User: A lone aspartate sits in a loop among the hydrophobic and basic side chains of this site, on a helix-turn-helix domain-containing protein from Actinomycetes. How does the starting antibody Fv engage it?

Target: MVTTTSDGQKPSRAQDQVWTIDAVRDLGITTDIETAGAILGIGRTKAYALAKTNDFPVRLLRVGRRYLVPVHAILKLLGVE

Starting Fv: VH: EVQLVESGGGLVQPGGSLRLSCAASGFTIEDKAINWVRQAPGKGLEWVSWIFPLIDKIYYADSVKGRFTISRDNAKNSLSLQMNSLRDEDTAVYYCARLGPNLYPESGKVWGQGTTVTVSS VL: DIQMTQSPSSVSASVGDRVTITCRASQGIDNALAWYQQKPGKAPKFLIYAASNLESGVPSRFSGSGSGTDFTLTISSLQPEDFATYYCLQLYDLPFTFGGGTKVEIK

Predicted structure:
Amino acid sequence: MVTTTSDGQKPSRAQDQVWTIDAVRDLGITTDIETAGAILGIGRTKAYALAKTNDFPVRLLRVGRRYLVPVHAILKLLGVE
Amino acid sequence: EVQLVESGGGLVQPGGSLRLSCAASGFTIEDKAINWVRQAPGKGLEWVSWIFPLIDKIYYADSVKGRFTISRDNAKNSLSLQMNSLRDEDTAVYYCARLGPNLYPESGKVWGQGTTVTVSS
Amino acid sequence: DIQMTQSPSSVSASVGDRVTITCRASQGIDNALAWYQQKPGKAPKFLIYAASNLESGVPSRFSGSGSGTDFTLTISSLQPEDFATYYCLQLYDLPFTFGGGTKVEIK
């Protein structure tokens, strides 16, 4: 669920956003694992745990210590591409 | 010891139904990428179905879509495959296996020993 | 669907021979390829992940190479226990698909 405040307090976290297909498309070419998890309904802690055990349901790209998630792979999994 | 054990195979007539089970021990099945894979006699391996870790997103091979239903029972730490409207070409050894797009060390070695389904008149 | 074309379908070889098995993907799959060994009546045994990395306990005579569409499994010096059927598996996109298998037989 994404909550946007009108007073500009803090940027939305991925876990707080309501994800639409258009919002996913607007992420660009890659996103982070927390955002990918949120789109799939998986909390941050569990998303990282799945990545660590190699059970994350979307292909991960490793760049150094970071996980990047191809947005097109998320869209394919969601059945929109 | 990490283990997957399939059960429920047997002989069934065409058009019949059968329910397979895959019991996990040594790990929690809910948060693992566990799949059904089958192998017809003398043939290669064919991926059948997958249920996502933690969530109930499900995918099927076209050859079984509409006839097979995968499910997960977290209380029993097990996976099931309900097979309906069985055909001769569904005759195979059915394995459950840990597979996913991020297959890395240790995860890809977790396979059951298989259970045999024979669909015959 | 991604088709995996595996060749040869069988090879007859002697202990000590070098054996090369290939898989070609119908589209680019980066390094999302695994190799499995299977003996009759047994579950597949995991050999190689991410195209080129040996799984724990797999003898160093096995090696994998390739990326994109063309992949190779090599057994540098065939041993008696290596007579088996070998499969590649792409894990890039659903449905996951196996190659047709390569049966390695004793000459």

Advisor: Every structure and binding effect here is a computed estimate that only experiments could confirm. Numbering runs sequentially along each chain; antibody residues are marked heavy or light, and the rest belong to the target.

That aspartate, D55, forms a salt bridge with heavy R98. Heavy P101 and heavy N102 lie along the same target loop, CDR-H2 covers hydrophobic residues including L40, I42 and L77, and the light chain meets R59 and K76. This design is the first incumbent, the best so far, against which a variant is judged.

User: Is heavy K32→R predicted to improve on the incumbent?

Advisor: No, it is a large step backward. Heavy K32, in CDR-H1, rests against D55, and with arginine the complex cannot be placed reliably. The charge is unchanged, so the broader guanidinium group may be what fits poorly.

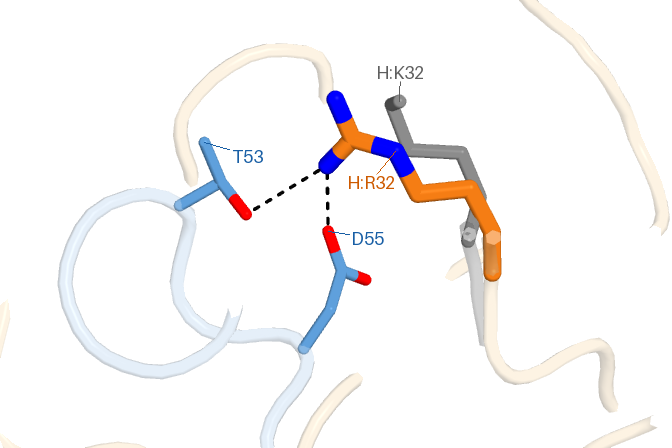
Heavy K32→R beside target T53 and D55, with the old side chain gray, the new one orange and target residues blue. Here and below, any dashes link polar atoms that lie close in one sampled model; the text follows the consensus of the predictions, so the two can differ.

User: After light D93→G, is the binder expected to attach better?

Advisor: No, about as before, so the incumbent stays. The CDR-L3 aspartate makes a salt bridge with K76, while glycine keeps no lasting contact. That ion pair apparently adds little, perhaps because water competes for the charges.

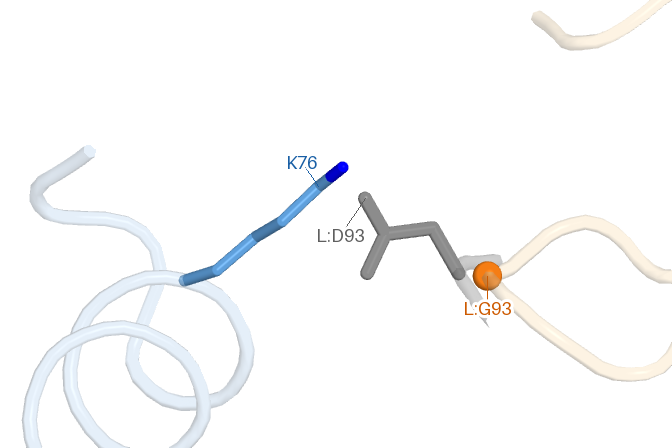
Light D93→G with target K76.

User: Is predicted binding stronger or weaker with heavy L54→I + heavy P101→W?

Advisor: Weaker. In CDR-H2, isoleucine keeps the leucine's contact with K46 but loses L50. In CDR-H3, tryptophan covers P57, V58 and R59 as proline does, and adds a hydrogen bond to the P57 backbone. However, the binder shifts: heavy D31 gains a salt bridge with K46, while heavy A33, heavy F52 and heavy P53 lose D55, L77 and L50 respectively. Neither substitution can be blamed alone.

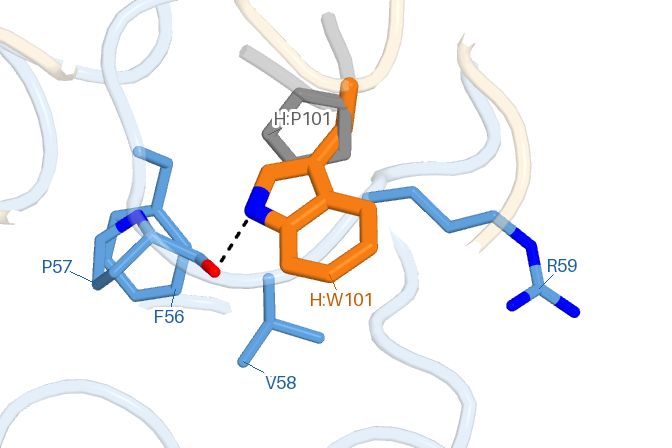
Heavy P101→W with target F56, P57, V58 and R59.

User: Rate heavy I55→W as positive, negative or null for predicted affinity.

Advisor: Negative, most likely. This CDR-H2 isoleucine nestles against L40 and I42. Tryptophan keeps L40 but trades I42 for L77, while heavy F52 loses L77 and heavy P53 loses D55. The large ring seems to displace its neighbors.

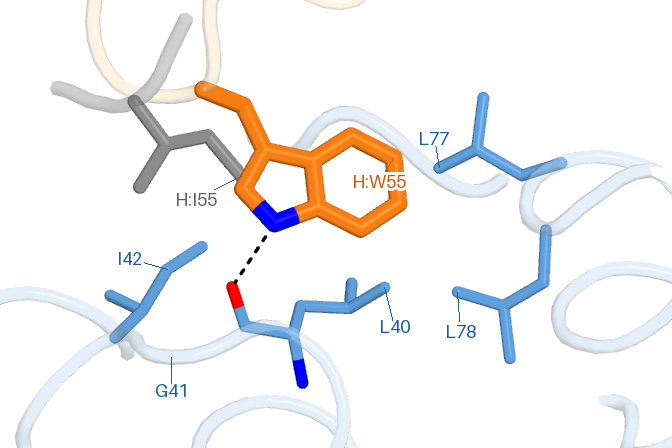
Heavy I55→W near target L40, I42 and L77.

User: Is modelled binding preserved with heavy R98→S?

Advisor: No, it is greatly reduced. The CDR-H3 arginine pairs with D55 and hydrogen-bonds to the T53 backbone. The serine variant has no dependable bound arrangement, plausibly because serine lacks both the reach and the charge.

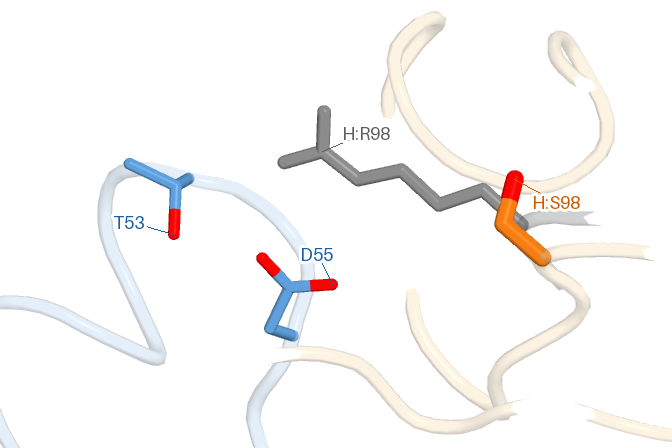
Heavy R98→S with target T53 and D55.

User: Is heavy R98→H a predicted improvement?

Advisor: No, it falls far behind, and its placement on the target is uncertain. Histidine is shorter than arginine and mostly neutral, so it probably cannot replace the salt bridge to D55 either.

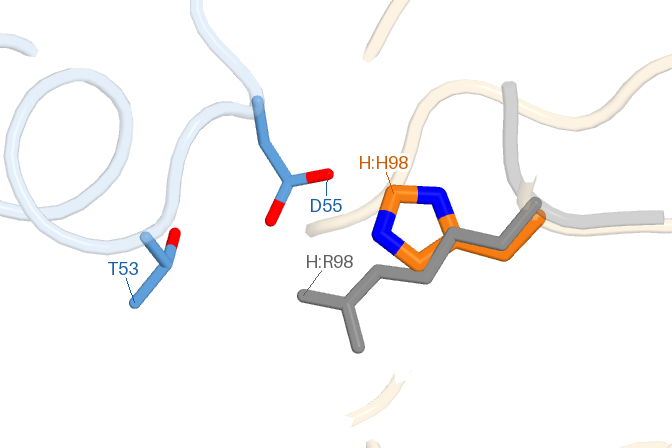
Heavy R98→H with target T53 and D55.

User: Does the binder attach better after heavy F52→V + heavy N102→Q?

Advisor: No, it is predicted to attach less well. Heavy F52, in CDR-H2, touches P57 and L77, and heavy N102, in CDR-H3, hydrogen-bonds to the backbone of F56, V58 and L60. The variant's contacts are too uncertain to read. Valine offers less surface and glutamine may overshoot the backbone, but their effects cannot be separated.

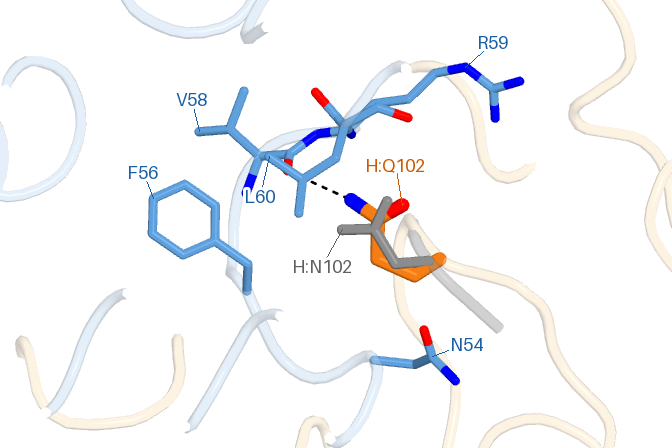
Heavy N102→Q with target N54, F56, V58, R59 and L60.

User: Stronger or weaker for heavy W50→F?

Advisor: Weaker, by prediction. The CDR-H2 tryptophan leans on P57, whereas the smaller ring makes no consistent contact. Heavy N102 also loses its hydrogen bonds to F56 and V58, and heavy P101 loses R59. New contacts from heavy Y104 to R62 and light Y92 to R59 apparently do not compensate.

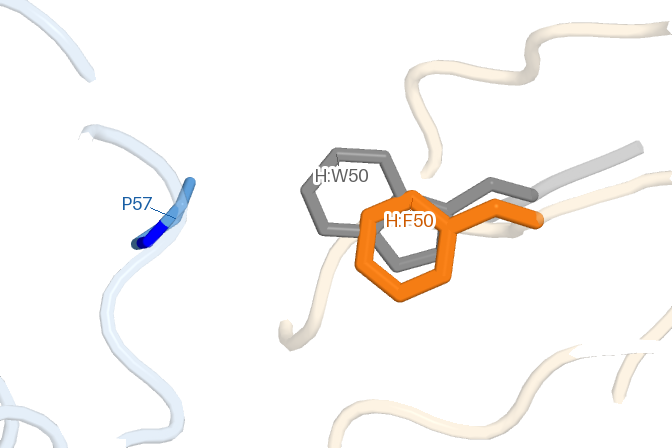
Heavy W50→F with target P57.

User: Is heavy Y104→T positive, negative or null for computed affinity?

Advisor: Null, most likely, and the starting design remains the incumbent. Both side chains touch N54 from CDR-H3, which suggests that this contact needs no aromatic ring.

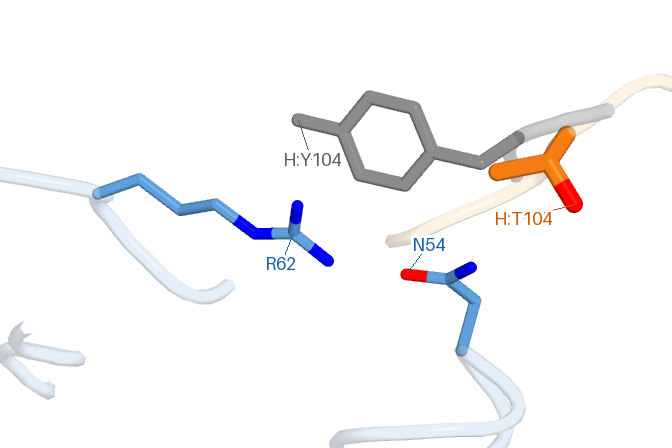
Heavy Y104→T with target N54 and R62.

User: Does light L91→Q preserve predicted binding?

Advisor: It preserves and improves it, making this variant the incumbent. Neither residue at this CDR-L3 position holds on to the target, so the effect looks indirect. Heavy D31 gains a salt bridge with K46 and contact with L50, and heavy W50 reaches L77. Meanwhile heavy A33 loses its hydrogen bond to D55, heavy F52 leaves L77, and heavy P53 leaves L50. A similar exchange accompanies heavy L54→I + heavy P101→W, so it does not fully explain the gain.

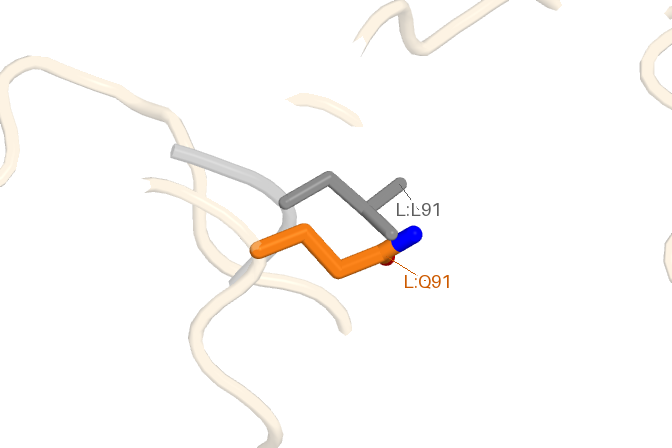
Light L91→Q, with no target residue near enough to draw.

User: Is heavy Y104→S predicted to improve on this incumbent?

Advisor: Yes, and it is carried forward. In this background the tyrosine touches N54 and hydrogen-bonds to D55. Serine keeps only N54, but heavy D31 now presses against K46, and light D30 regains the salt bridge with R59 seen in the starting design. Less bulk may let the surrounding loops settle.

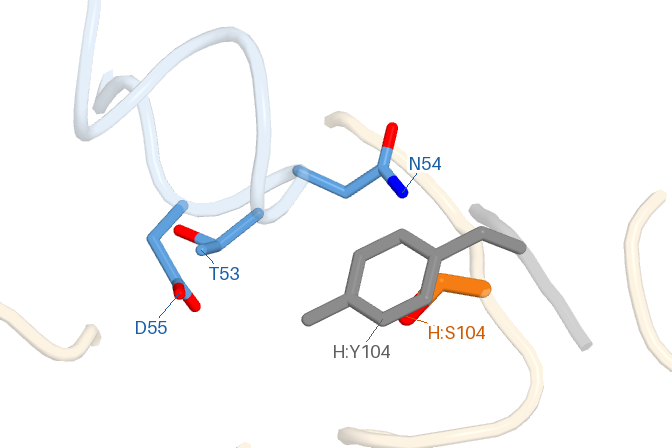
Heavy Y104→S with target T53, N54 and D55.

User: After heavy R98→Y + heavy N102→D, is the binder expected to attach better?

Advisor: No, far less well, and no trustworthy complex emerges. Tyrosine removes the charge that pairs with D55. Aspartate lacks the asparagine amide that can donate hydrogen bonds to the target backbone. Either or both could be responsible.

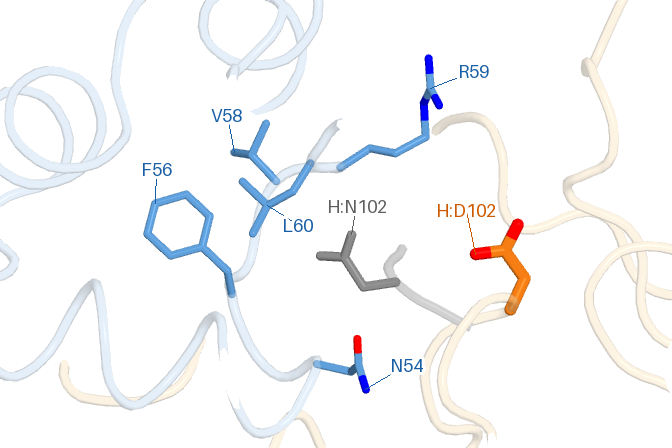
Heavy N102→D, laid onto the earlier design's pose, with target N54, F56, V58, R59 and L60.

User: Which word fits modelled binding with heavy Y59→S + light F96→Y, stronger or weaker?

Advisor: Stronger, and both enter the incumbent. Heavy Y59, in CDR-H2, lies against L77 and hydrogen-bonds to its backbone, and serine gives that up. The light position, in CDR-L3, has no persistent target contact with either ring. The contacts do not explain the gain.

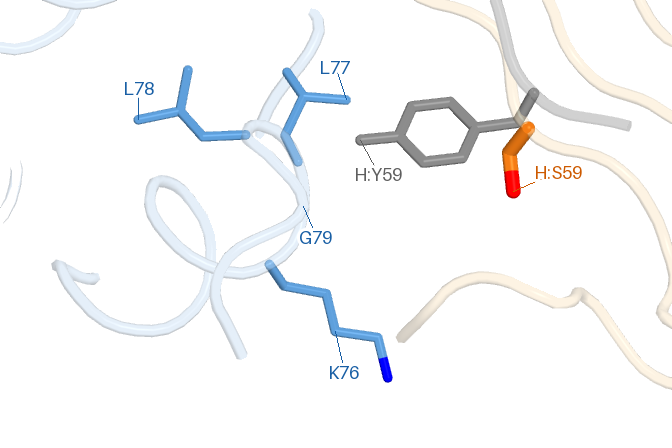
Heavy Y59→S with target K76, L77, L78 and G79.

User: Rate heavy S104→G for predicted affinity: positive, negative or null?

Advisor: Null, most likely, so serine stays. Glycine only grazes N54, and heavy D31 and heavy L54 stop packing against K46. Those contacts seem to be worth little here.

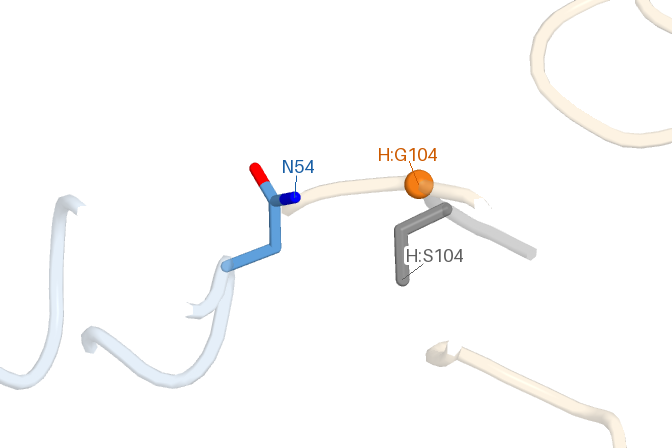
Heavy S104→G with target N54.

User: Is computed binding preserved with heavy S59→Y?

Advisor: Yes, essentially preserved, and the incumbent keeps serine. Where serine stays clear of the target, tyrosine touches L77 and hydrogen-bonds to the K76 and L77 backbone, and heavy K57 gains a hydrogen bond to the L78 backbone. Since this reversal changes so little, light F96→Y probably accounts for the pair's gain, perhaps by adjusting how the antibody's loops fit together.

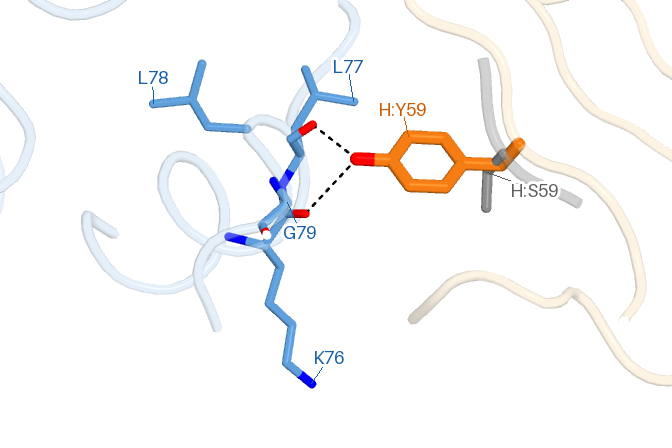
Heavy S59→Y with target K76, L77, L78 and G79.

User: Is heavy D31→K + heavy N102→L a predicted improvement on the incumbent?

Advisor: No, it is a large step backward, with no reliable binding geometry. Heavy D31, in CDR-H1, pairs with K46 and touches L50, so lysine would bring like charges together. Leucine resembles asparagine in size, but its side chain cannot hydrogen-bond to the loop backbone. Both explanations are plausible, and neither is isolated.

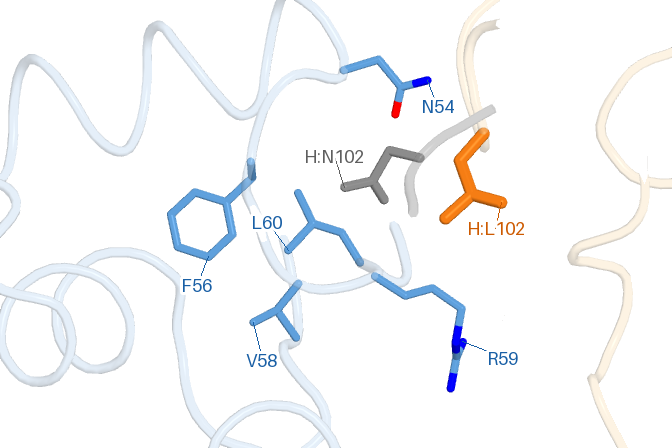
Heavy N102→L with target N54, F56, V58, R59 and L60.

User: Which design ranks highest overall, and what does this target want from a binder?

Advisor: The best carries heavy Y59→S + heavy Y104→S + light L91→Q + light F96→Y. It is predicted to bind far better than the start, and its interface is modelled with confidence.

Its sequence: VH: EVQLVESGGGLVQPGGSLRLSCAASGFTIEDKAINWVRQAPGKGLEWVSWIFPLIDKISYADSVKGRFTISRDNAKNSLSLQMNSLRDEDTAVYYCARLGPNLSPESGKVWGQGTTVTVSS VL: DIQMTQSPSSVSASVGDRVTITCRASQGIDNALAWYQQKPGKAPKFLIYAASNLESGVPSRFSGSGSGTDFTLTISSLQPEDFATYYCLQQYDLPYTFGGGTKVEIK

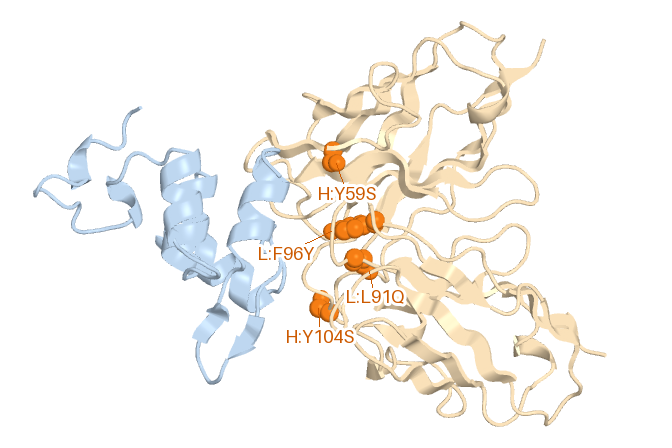
The whole final complex, with the target pale blue, the binder pale orange and side chains that differ from the start as orange spheres.

The predictions favor a close fit to the target loop from N54 to L60. Beside D55 they call for a long, positive arginine at heavy 98 and lysine rather than arginine at heavy 32. Heavy P101 and the amide of heavy N102 follow the loop and look worth keeping, although they are only changed alongside other substitutions. Acidic heavy D31 and light D30 complement K46 and R59, with light Y92 also meeting R59.

On the hydrophobic surface, the favored size depends on position: tryptophan at heavy 50 against L77, but compact isoleucine at heavy 55 against L40 and I42. A small residue suits heavy 104. Away from direct contact, glutamine is favored at light 91 and probably tyrosine at light 96, while the contacts of heavy Y59 and light D93 appear optional.

The predictions argue against removing the positive charge facing D55, crowding heavy 55 or shrinking heavy 50, and, less certainly, against disturbing the hydrogen bonds of heavy N102.